Mutations in a minibinder against GreA

The target was transcription elongation factor GreA from Actinomycetes.

Target sequence: MEQEEKVVLLTQEAYDKMKEELAHREGEYRDEITERIAAARAEGDLSENGGYQAAREEQSKNEGRINELIVKLRNAKIIEAPKAGEVGNGSLVTIELGGNEMQYVIGSRDITVATDYDVISPESPIGGAIIGHKVGDVVTYKAPNGREISVTIKESEPLN

Starting binder sequence: SRLRRYKNAKGDSPAQVAINVLIILQYDQGAGLSPEEEQREKDYYAQYSDEELADMIRYFLDNN

Structure prediction before any mutation:
């Protein structure tokens, strides 16, 4: 079986946050989980031990995330943060639709892992319509009903 | 709330702004919706939480 390792586009900040997460998950957190498993084993019948099963599930999730982070960091390509006033990967954008304003981060899941904002892919219909544009631009977005709607870019700043 | 920064010039609440957006995304404003039909859609969406409305909008924008 052939395997393909895909390039992961990350800002420097996203890359650094992933390295920090990996260090935590390989170190302190991994040790904590190991201790919880050991304590649960001491309590007897494992088939009825909810604490043991929960700790084993957490271990499995943590080991999986560790592997995922290793692969992503290995295949990372650092991209520059977007310029203020121009929509790019990692932009926090305010858009206006029919006089109604809303706010999104434009980016992939990897860039946006640590944000409270809602995220829109740059490859989505709306993301594709606005990426590369500047504050003040009016673009058209094709809504699900097939109509073209004017979208105004009101603000765009790097997330951070 | 995920809608906290939703606003318009009329000063509608964040939830009302989200509902306006959903109607725009789903229907052409003025394209065959009577005032009664529009109010029916507004009443329908008013049943949902801020989080549910935000999910619906993101789904339309991100996935269509």
């Amino acid at each position: 079986m052939e395997q393909e390792e895909k390039v992961v586009l990350l800002t420097q900040e996203a890359y650094d946050k992933m390295k920090e997460e990996l260090a935590h998950r390989e170190g302190e957190y991994r040790d904590e989980i190991t201790e919880r498993i050991a304590a649960a084993r001491a309590e007897g019948d494992l088939s009825e031990n909810g604490g043991y099963q929960a700790a084993r599930e957490e271990q499995s999730k943590n080991e999986g995330r560790i592997n995922e982070l290793i692969v992503k960091l290995r295949n990372a390509k650092i991209i520059e943060a977007p310029k203020a006033g121009e929509v790019g990967n990692g932009s926090l954008v305010t858009i206006e639709l029919g006089g109604n304003e809303m706010q999104y981060v434009i980016g992939s899941r990897d860039i946006t892992v640590a944000t409270d904002y809602d995220v829109i892919s740059p490859e989505s219909p709306i993301g594709g319509a606005i990426i590369g544009h500047k504050v003040g631009d009016v673009v058209t977005y094709k809504a699900p009903n097939g109509r073209e709607i004017s979208v105004t870019i009101k603000e765009s700043e790097p997330l951070n | 709330s995920r809608l906290r920064r939703y606003k318009n010039a009329k000063g509608d609440s964040p939830a009302q702004v989200a509902i306006n957006v959903l109607i725009i995304l789903q229907y052409d404003q003025g394209a065959g919706l009577s005032p009664e039909e529009e109010q029916r859609e507004k009443d329908y969406y008013a049943q949902y939480s801020d989080e549910e409305l935000a999910d619906m909008i993101r789904y339309f924008l991100d996935n269509n």

Every complex described here was modeled, and every binding outcome was predicted rather than measured.

1. N20S with L25G was computed to be strongly unfavorable relative to the starting binder, which served as the first reference. In the binder's first helix, N20 had hydrogen-bonded to target N100, and L25 had rested against target Y141. Serine may have been too short for that bond, while glycine offered no side chain and tends to weaken helices. The design could not be placed reliably on the target, and neither mutation was kept.

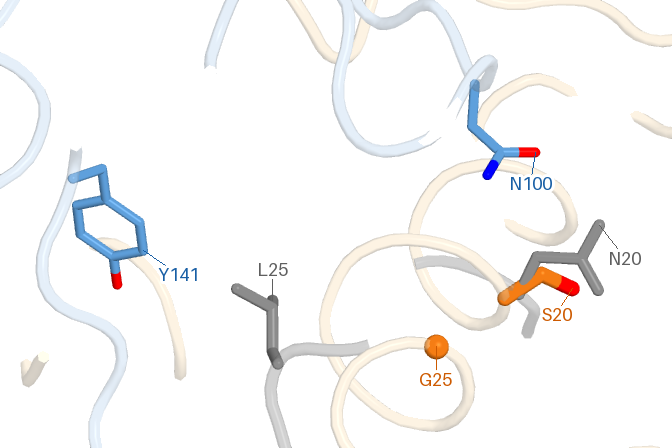
N20S and L25G laid onto the reference pose, with old side chains in gray, new ones in orange, and target N100 and Y141 in blue. These views use one predicted model apiece and draw its polar contacts as dashes; some don't hold up in repeat predictions, and the text doesn't count them.

2. V17A and N20E together were expected to hurt. Both first-helix positions had engaged target N100, V17 by packing and N20 through its hydrogen bond. The binder adopted a different pose, in which neither the small alanine nor the charged glutamate held a lasting contact. This suggested that the fit around target N100 helped orient the helix. The pair was dropped.

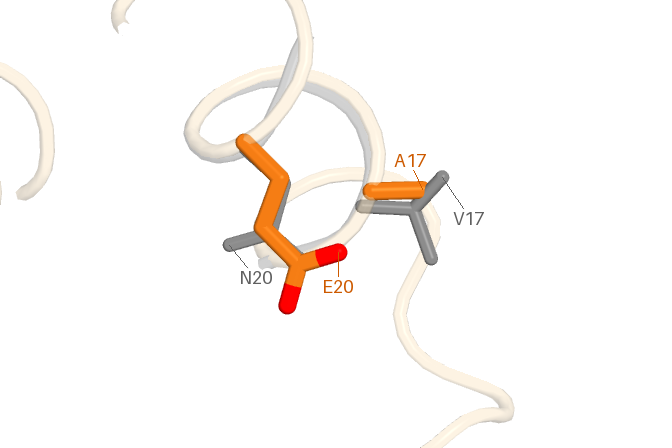
V17A and N20E, with the reference binder laid onto the new pose.

3. Combining R5A with L25N was expected to hurt severely. R5, in the binder's opening loop, had lain against target Q103 and Y117 and hydrogen-bonded to them, which alanine lacked the length and polar groups to do. Asparagine put an amide where leucine had met the ring of target Y141. No dependable pose emerged, and the reference stood.

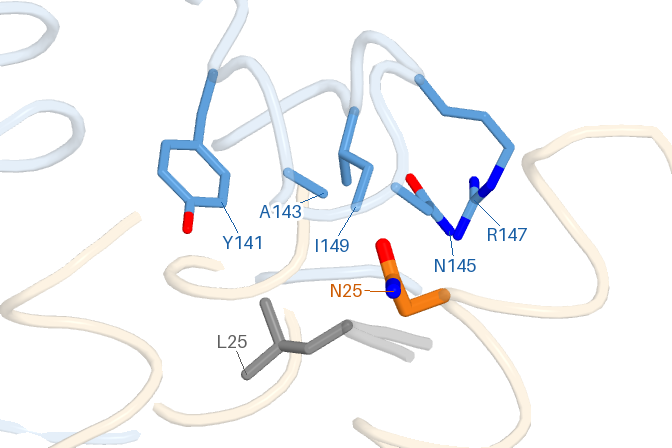
L25N overlaid on the reference pose, near target Y141, A143 and I149.

4. R2M, I24T and F60V were computed to be highly unfavorable and were discarded. Methionine could not reproduce the salt bridge from R2 to target D118. The other mutations shrank hydrophobic side chains, I24 having touched target I149 and F60, in the third helix, target P144. Any of these changes could have contributed to the lack of a credible pose.

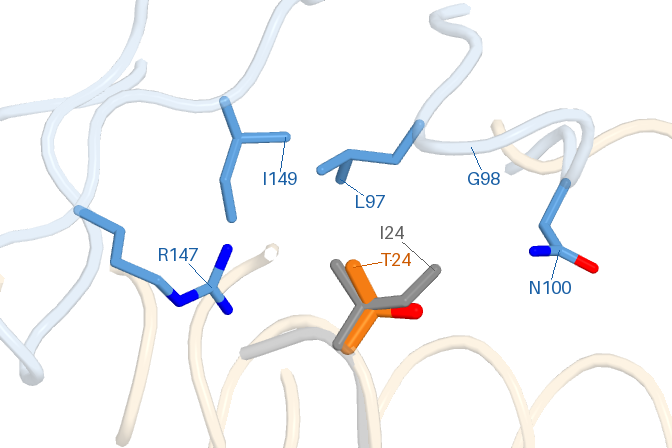
I24T on the reference pose, beside target L97, R147 and I149.

5. The design carrying Y6D, K7N and Q26N was computed to be very unfavorable and was rejected. Y6 had covered target M102 and hydrogen-bonded to target Y104, a role poorly suited to a short, charged aspartate. K7 and Q26 had made backbone hydrogen bonds with target E101 and N145, respectively. Such bonds can survive a substitution, but the new complex was too uncertain to tell.

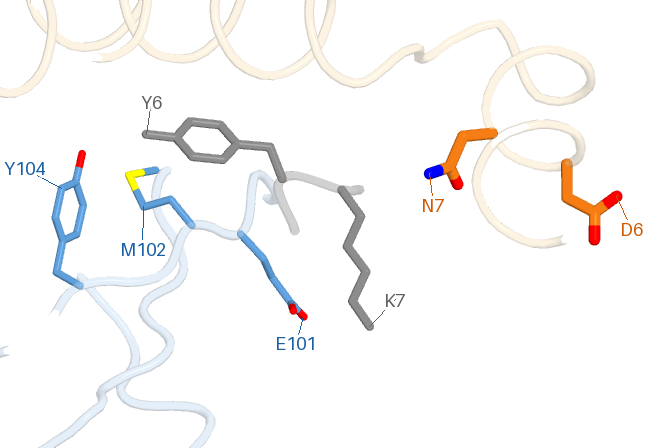
Y6D and K7N on the reference pose, with target E101, M102 and Y104.

6. N8Y, I24L and Y27L were expected to hurt greatly. A bulky ring replaced the amide that had hydrogen-bonded to target N100, and leucine changed the shape presented to target I149. Y27 had bonded to target R147 through the backbone, so the contacts said little about losing its ring. The design had no convincing pose and was set aside.

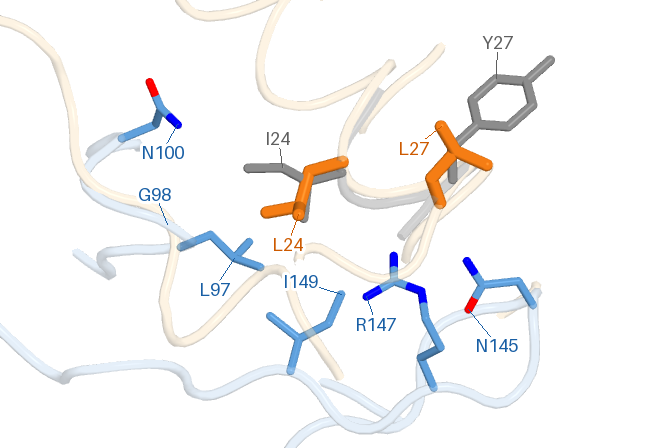
I24L and Y27L superimposed on the reference pose, near target N145, R147 and I149.

7. Together, I24V, D28L and D62L were computed to be strongly unfavorable. Valine trimmed the side chain facing target I149. The leucines removed carboxylates that had formed a salt bridge with target R147 (D28) and a hydrogen bond to the backbone of target S121 (D62). The pose was unresolved, the effects could not be separated, and the reference stayed.

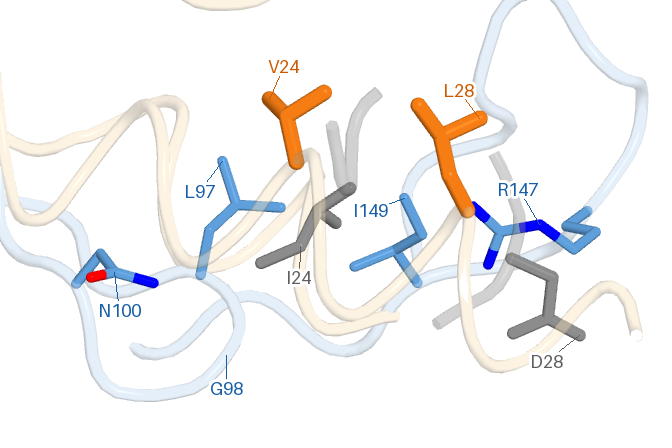
I24V and D28L on the reference pose, with target L97, R147 and I149.

8. R5K paired with V21S was expected to hurt badly. Lysine kept the positive charge but lacked arginine's flat, hydrogen-bonding guanidinium group beside target Q103 and Y117. Serine offered less nonpolar surface where V21 had nestled against target N100 and M102. Either loss might explain why no reliable pose was found, and both mutations were dropped.

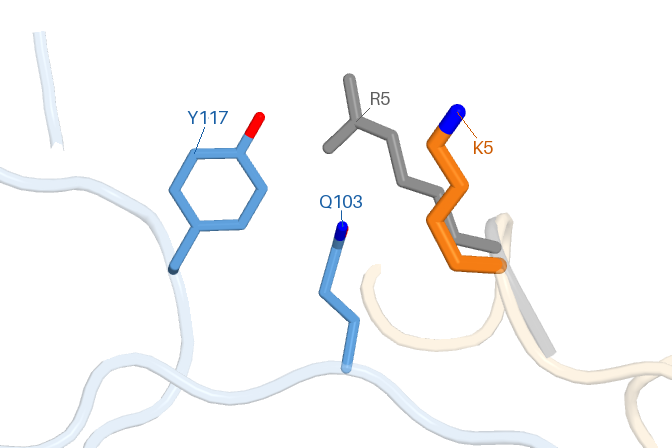
R5K with target Q103 and Y117.

9. L25H and N64R were computed to be highly unfavorable and were not retained. Histidine brought a polar ring to the leucine site against target Y141. At the binder's C terminus, a long, charged arginine replaced the asparagine that had leaned on target P144. The modeled complex was too doubtful to reveal new contacts.

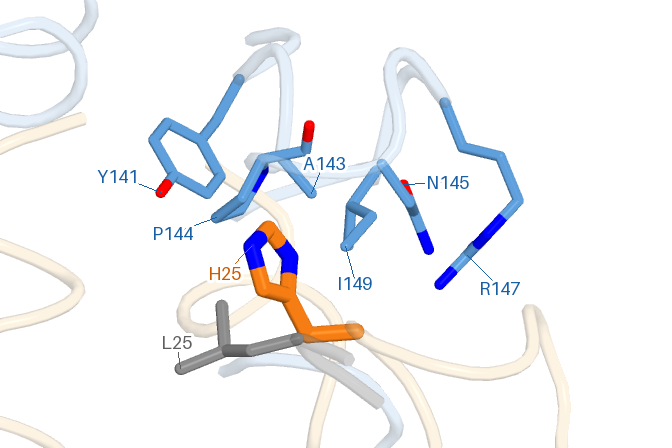
L25H on the reference pose, near target Y141, P144 and I149.

10. N8D with L25Y was expected to hurt severely. Aspartate resembled asparagine in shape, but its side chain could not donate a hydrogen bond to target N100. Tyrosine may have been too large for the space beside target Y141. The binder found no trustworthy placement, and the reference was unchanged.

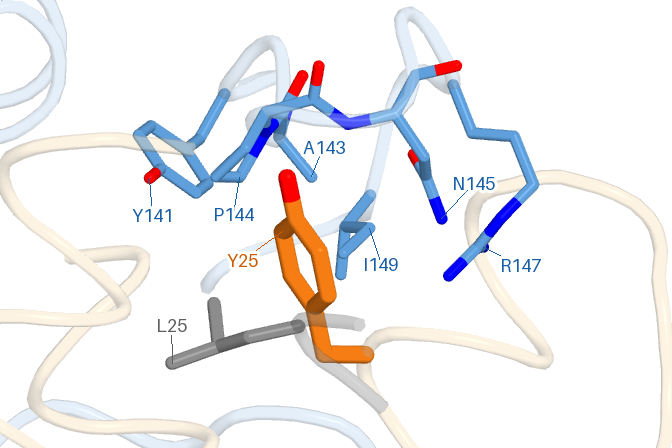
L25Y overlaid on the reference pose, beside target Y141, A143 and R147.

11. The combination of I24P and Q26N was computed to be very unfavorable and was discarded. I24 had contacted target I149, and backbone hydrogen bonds had tied positions 24 and 26 to target R147 and N145. Proline, which lacks a backbone NH, plausibly distorted this end of the first helix, although no dependable pose was available to confirm it.

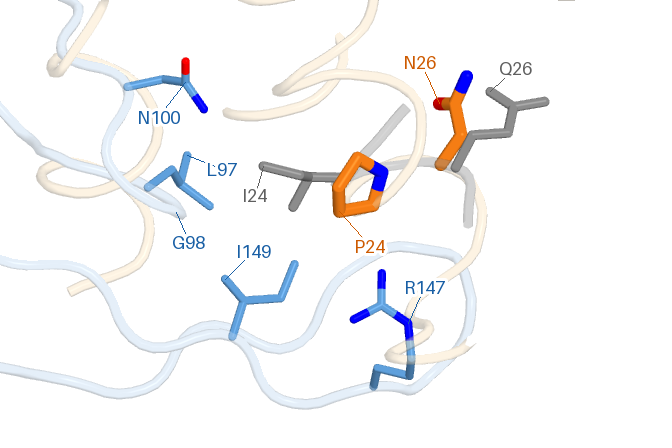
I24P and Q26N on the reference pose, with target L97, R147 and I149.

12. L25N and Y27Q were expected to hurt greatly and were also rejected. Asparagine again replaced the leucine against target Y141, while glutamine took the position with a backbone bond to target R147. The pose was uncertain. Glycine, asparagine, histidine and tyrosine at position 25 had all accompanied large predicted losses, suggesting a preference for leucine, though none was tested alone.

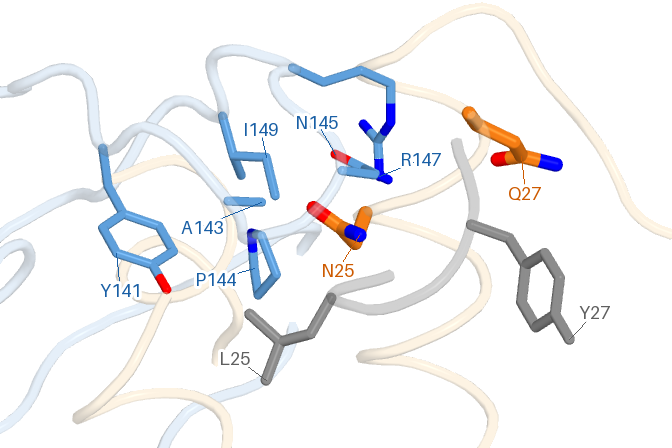
L25N and Y27Q on the reference pose, near target Y141, N145 and R147.

13. Y6H, D28P and I57Y were computed to be strongly unfavorable. Histidine may not have spanned target M102 and Y104 as tyrosine had. Proline constrained the loop where D28 had paired with target R147. In the third helix, I57 had only grazed target M102 and Y104, and a larger ring could have crowded the interface or the binder's own fold. No credible pose resulted, and the starting binder remained the reference.

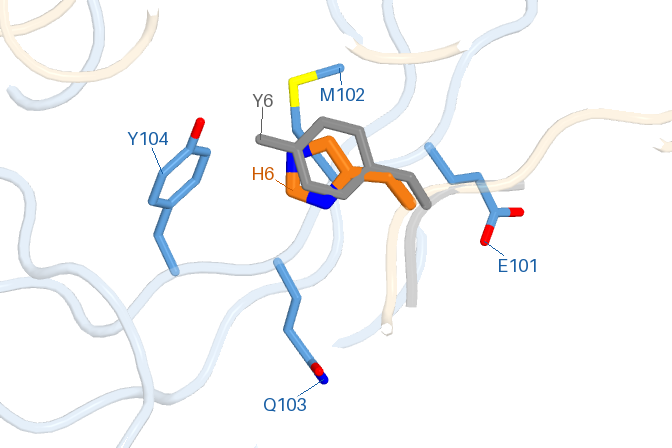
Y6H with target E101, M102, Q103 and Y104.

14. F60Y and D62E were computed to be strongly favorable. In the third helix, Y60 preserved the packing against target P144 and the backbone hydrogen bond to target Y141. E62 still touched target I120 and bonded to the backbone of target S121, but it also reached target S124. Elsewhere, R5 lost its hydrogen bond to target Y117. Glutamate's extra methylene may have improved the fit, although neither mutation was isolated. This design became the reference.

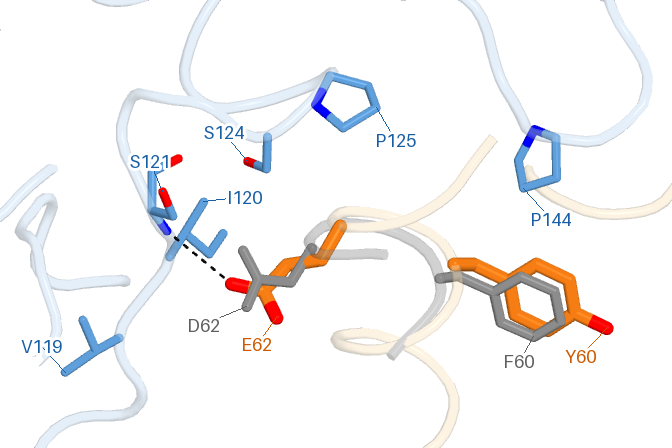
F60Y and D62E with target I120, S121, S124 and P144.

15. Adding A9K, D28G and R58L was expected to help. K9, like alanine, only brushed target G99. G28 gave up packing against target R147, perhaps in exchange for a more adaptable loop. In the third helix, L58 traded arginine's hydrogen bond to the backbone of target V119 for packing against target Y104 and D118. Other packing appeared, including I24 against target L97 and N8 against target N100, while losses included the Q26 bond to target N145 and the E62 contact with target I120. All three mutations were carried into the new reference.

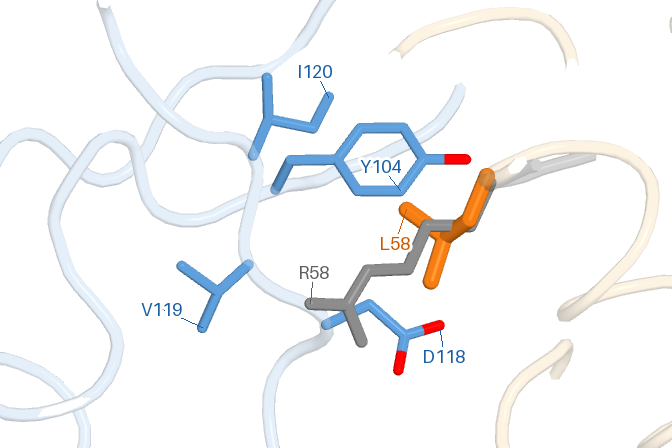
R58L with target Y104, D118, V119 and I120.

16. Q29D with G30D was computed to be essentially neutral. In the loop after the first helix, D29 retained glutamine's backbone pairing with target E148 and its contacts with target I149 and S150, adding a hydrogen bond to the latter. D30 kept the backbone bond to target R147. This loop's reliance on its backbone may explain the tolerance. The reference was retained.

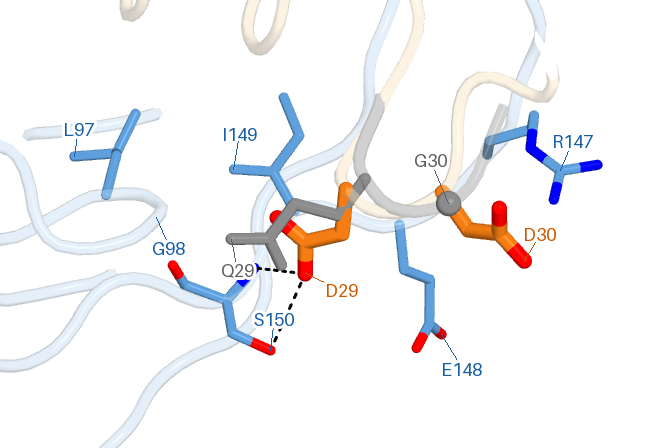
Q29D and G30D with target R147, E148, I149 and S150.

17. R2Y, L58F and L61P were expected to hurt severely. Y2 lost the salt bridge to target D118, and F58 lay against target V119 instead of Y104 and D118. L61 had packed against target Y104 and I126, with backbone hydrogen bonds to target I126 and Y141, whereas proline merely skimmed target P125. Y60 also lost its packing against target P144, and E62 its bond to target S121, suggesting that proline had disturbed the end of the third helix. The design was rejected.

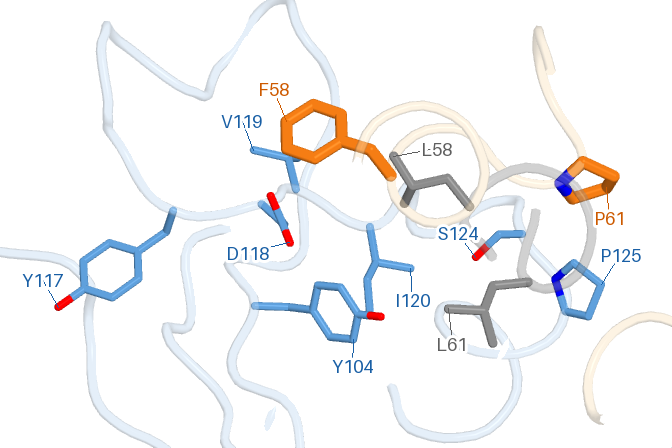
L58F and L61P with target Y104, D118, V119 and P125.

18. K7R and Q26E were expected neither to help nor to hurt appreciably. R7 maintained the backbone pairing and packing with target E101 and added a salt bridge to it. E26 made backbone hydrogen bonds to target N145 and R147, where glutamine had made little contact. However, N8 lost its packing against target N100, as did I24 against target L97, possibly offsetting the gains. Neither mutation was adopted.

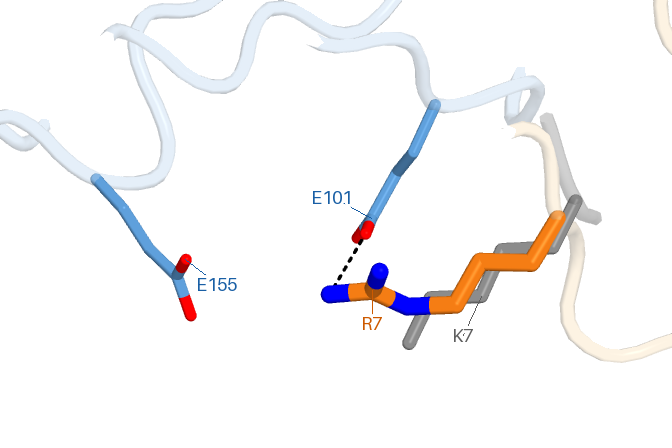
K7R with target E101 and E155.

19. Y6F, G30D and L58R were computed to make little difference. F6 stayed against target M102 without the hydrogen bond to target Y104, suggesting that the ring mattered more than the hydroxyl. D30 preserved the backbone bond to target R147. The restored R58 bonded to the backbone of target V119 but sat near the like charge of target R109, and E62 regained contact with target I120. Leucine was thus not essential at position 58 in this combination. The reference stood.

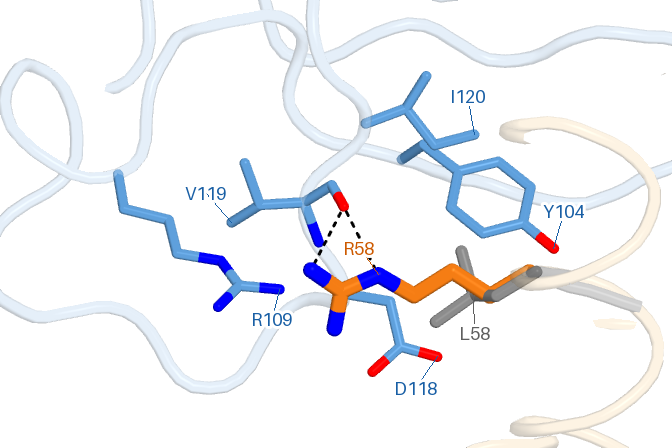
L58R with target Y104, R109, D118 and V119.

The best design overall was design 15, which carried A9K, D28G, R58L, F60Y and D62E. It was computed to be far more favorable than the starting binder, and its interface was modeled with confidence.

Final binder sequence: SRLRRYKNKKGDSPAQVAINVLIILQYGQGAGLSPEEEQREKDYYAQYSDEELADMILYYLENN

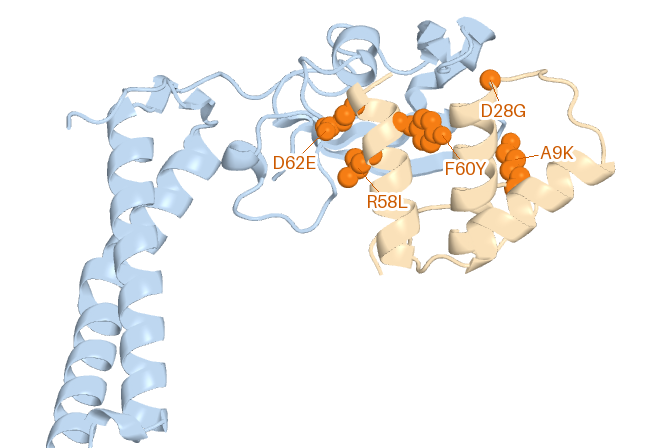
The final complex, with the target in pale blue, the binder in pale orange, and side chains that differ from the start as orange spheres.

The predictions favored a third helix with leucine at 61 against target Y104 and I126, an aromatic ring at 60 against target P144, and a carboxylate at 62 reaching the backbone of target S121. Y60 and E62 together gave the largest predicted gain. In the first helix, they favored retaining V17, N20 and V21 around target N100, along with aliphatic I24 and L25. In the opening loop, they favored R2 opposite target D118, R5 against target Q103 and Y117, tyrosine or phenylalanine at 6 over target M102, and N8 beside target N100.

Binder positions 7, 29 and 30, which bonded through the backbone, accepted some substitutions, but added polar contacts brought no clear predicted benefit. Because mutations always came in groups, each single-position preference remained an inference. With that limit, the predictions favored avoiding proline in the contacting helices, small or polar replacements for hydrophobic interface residues, and the loss of hydrogen-bonding partners for target N100.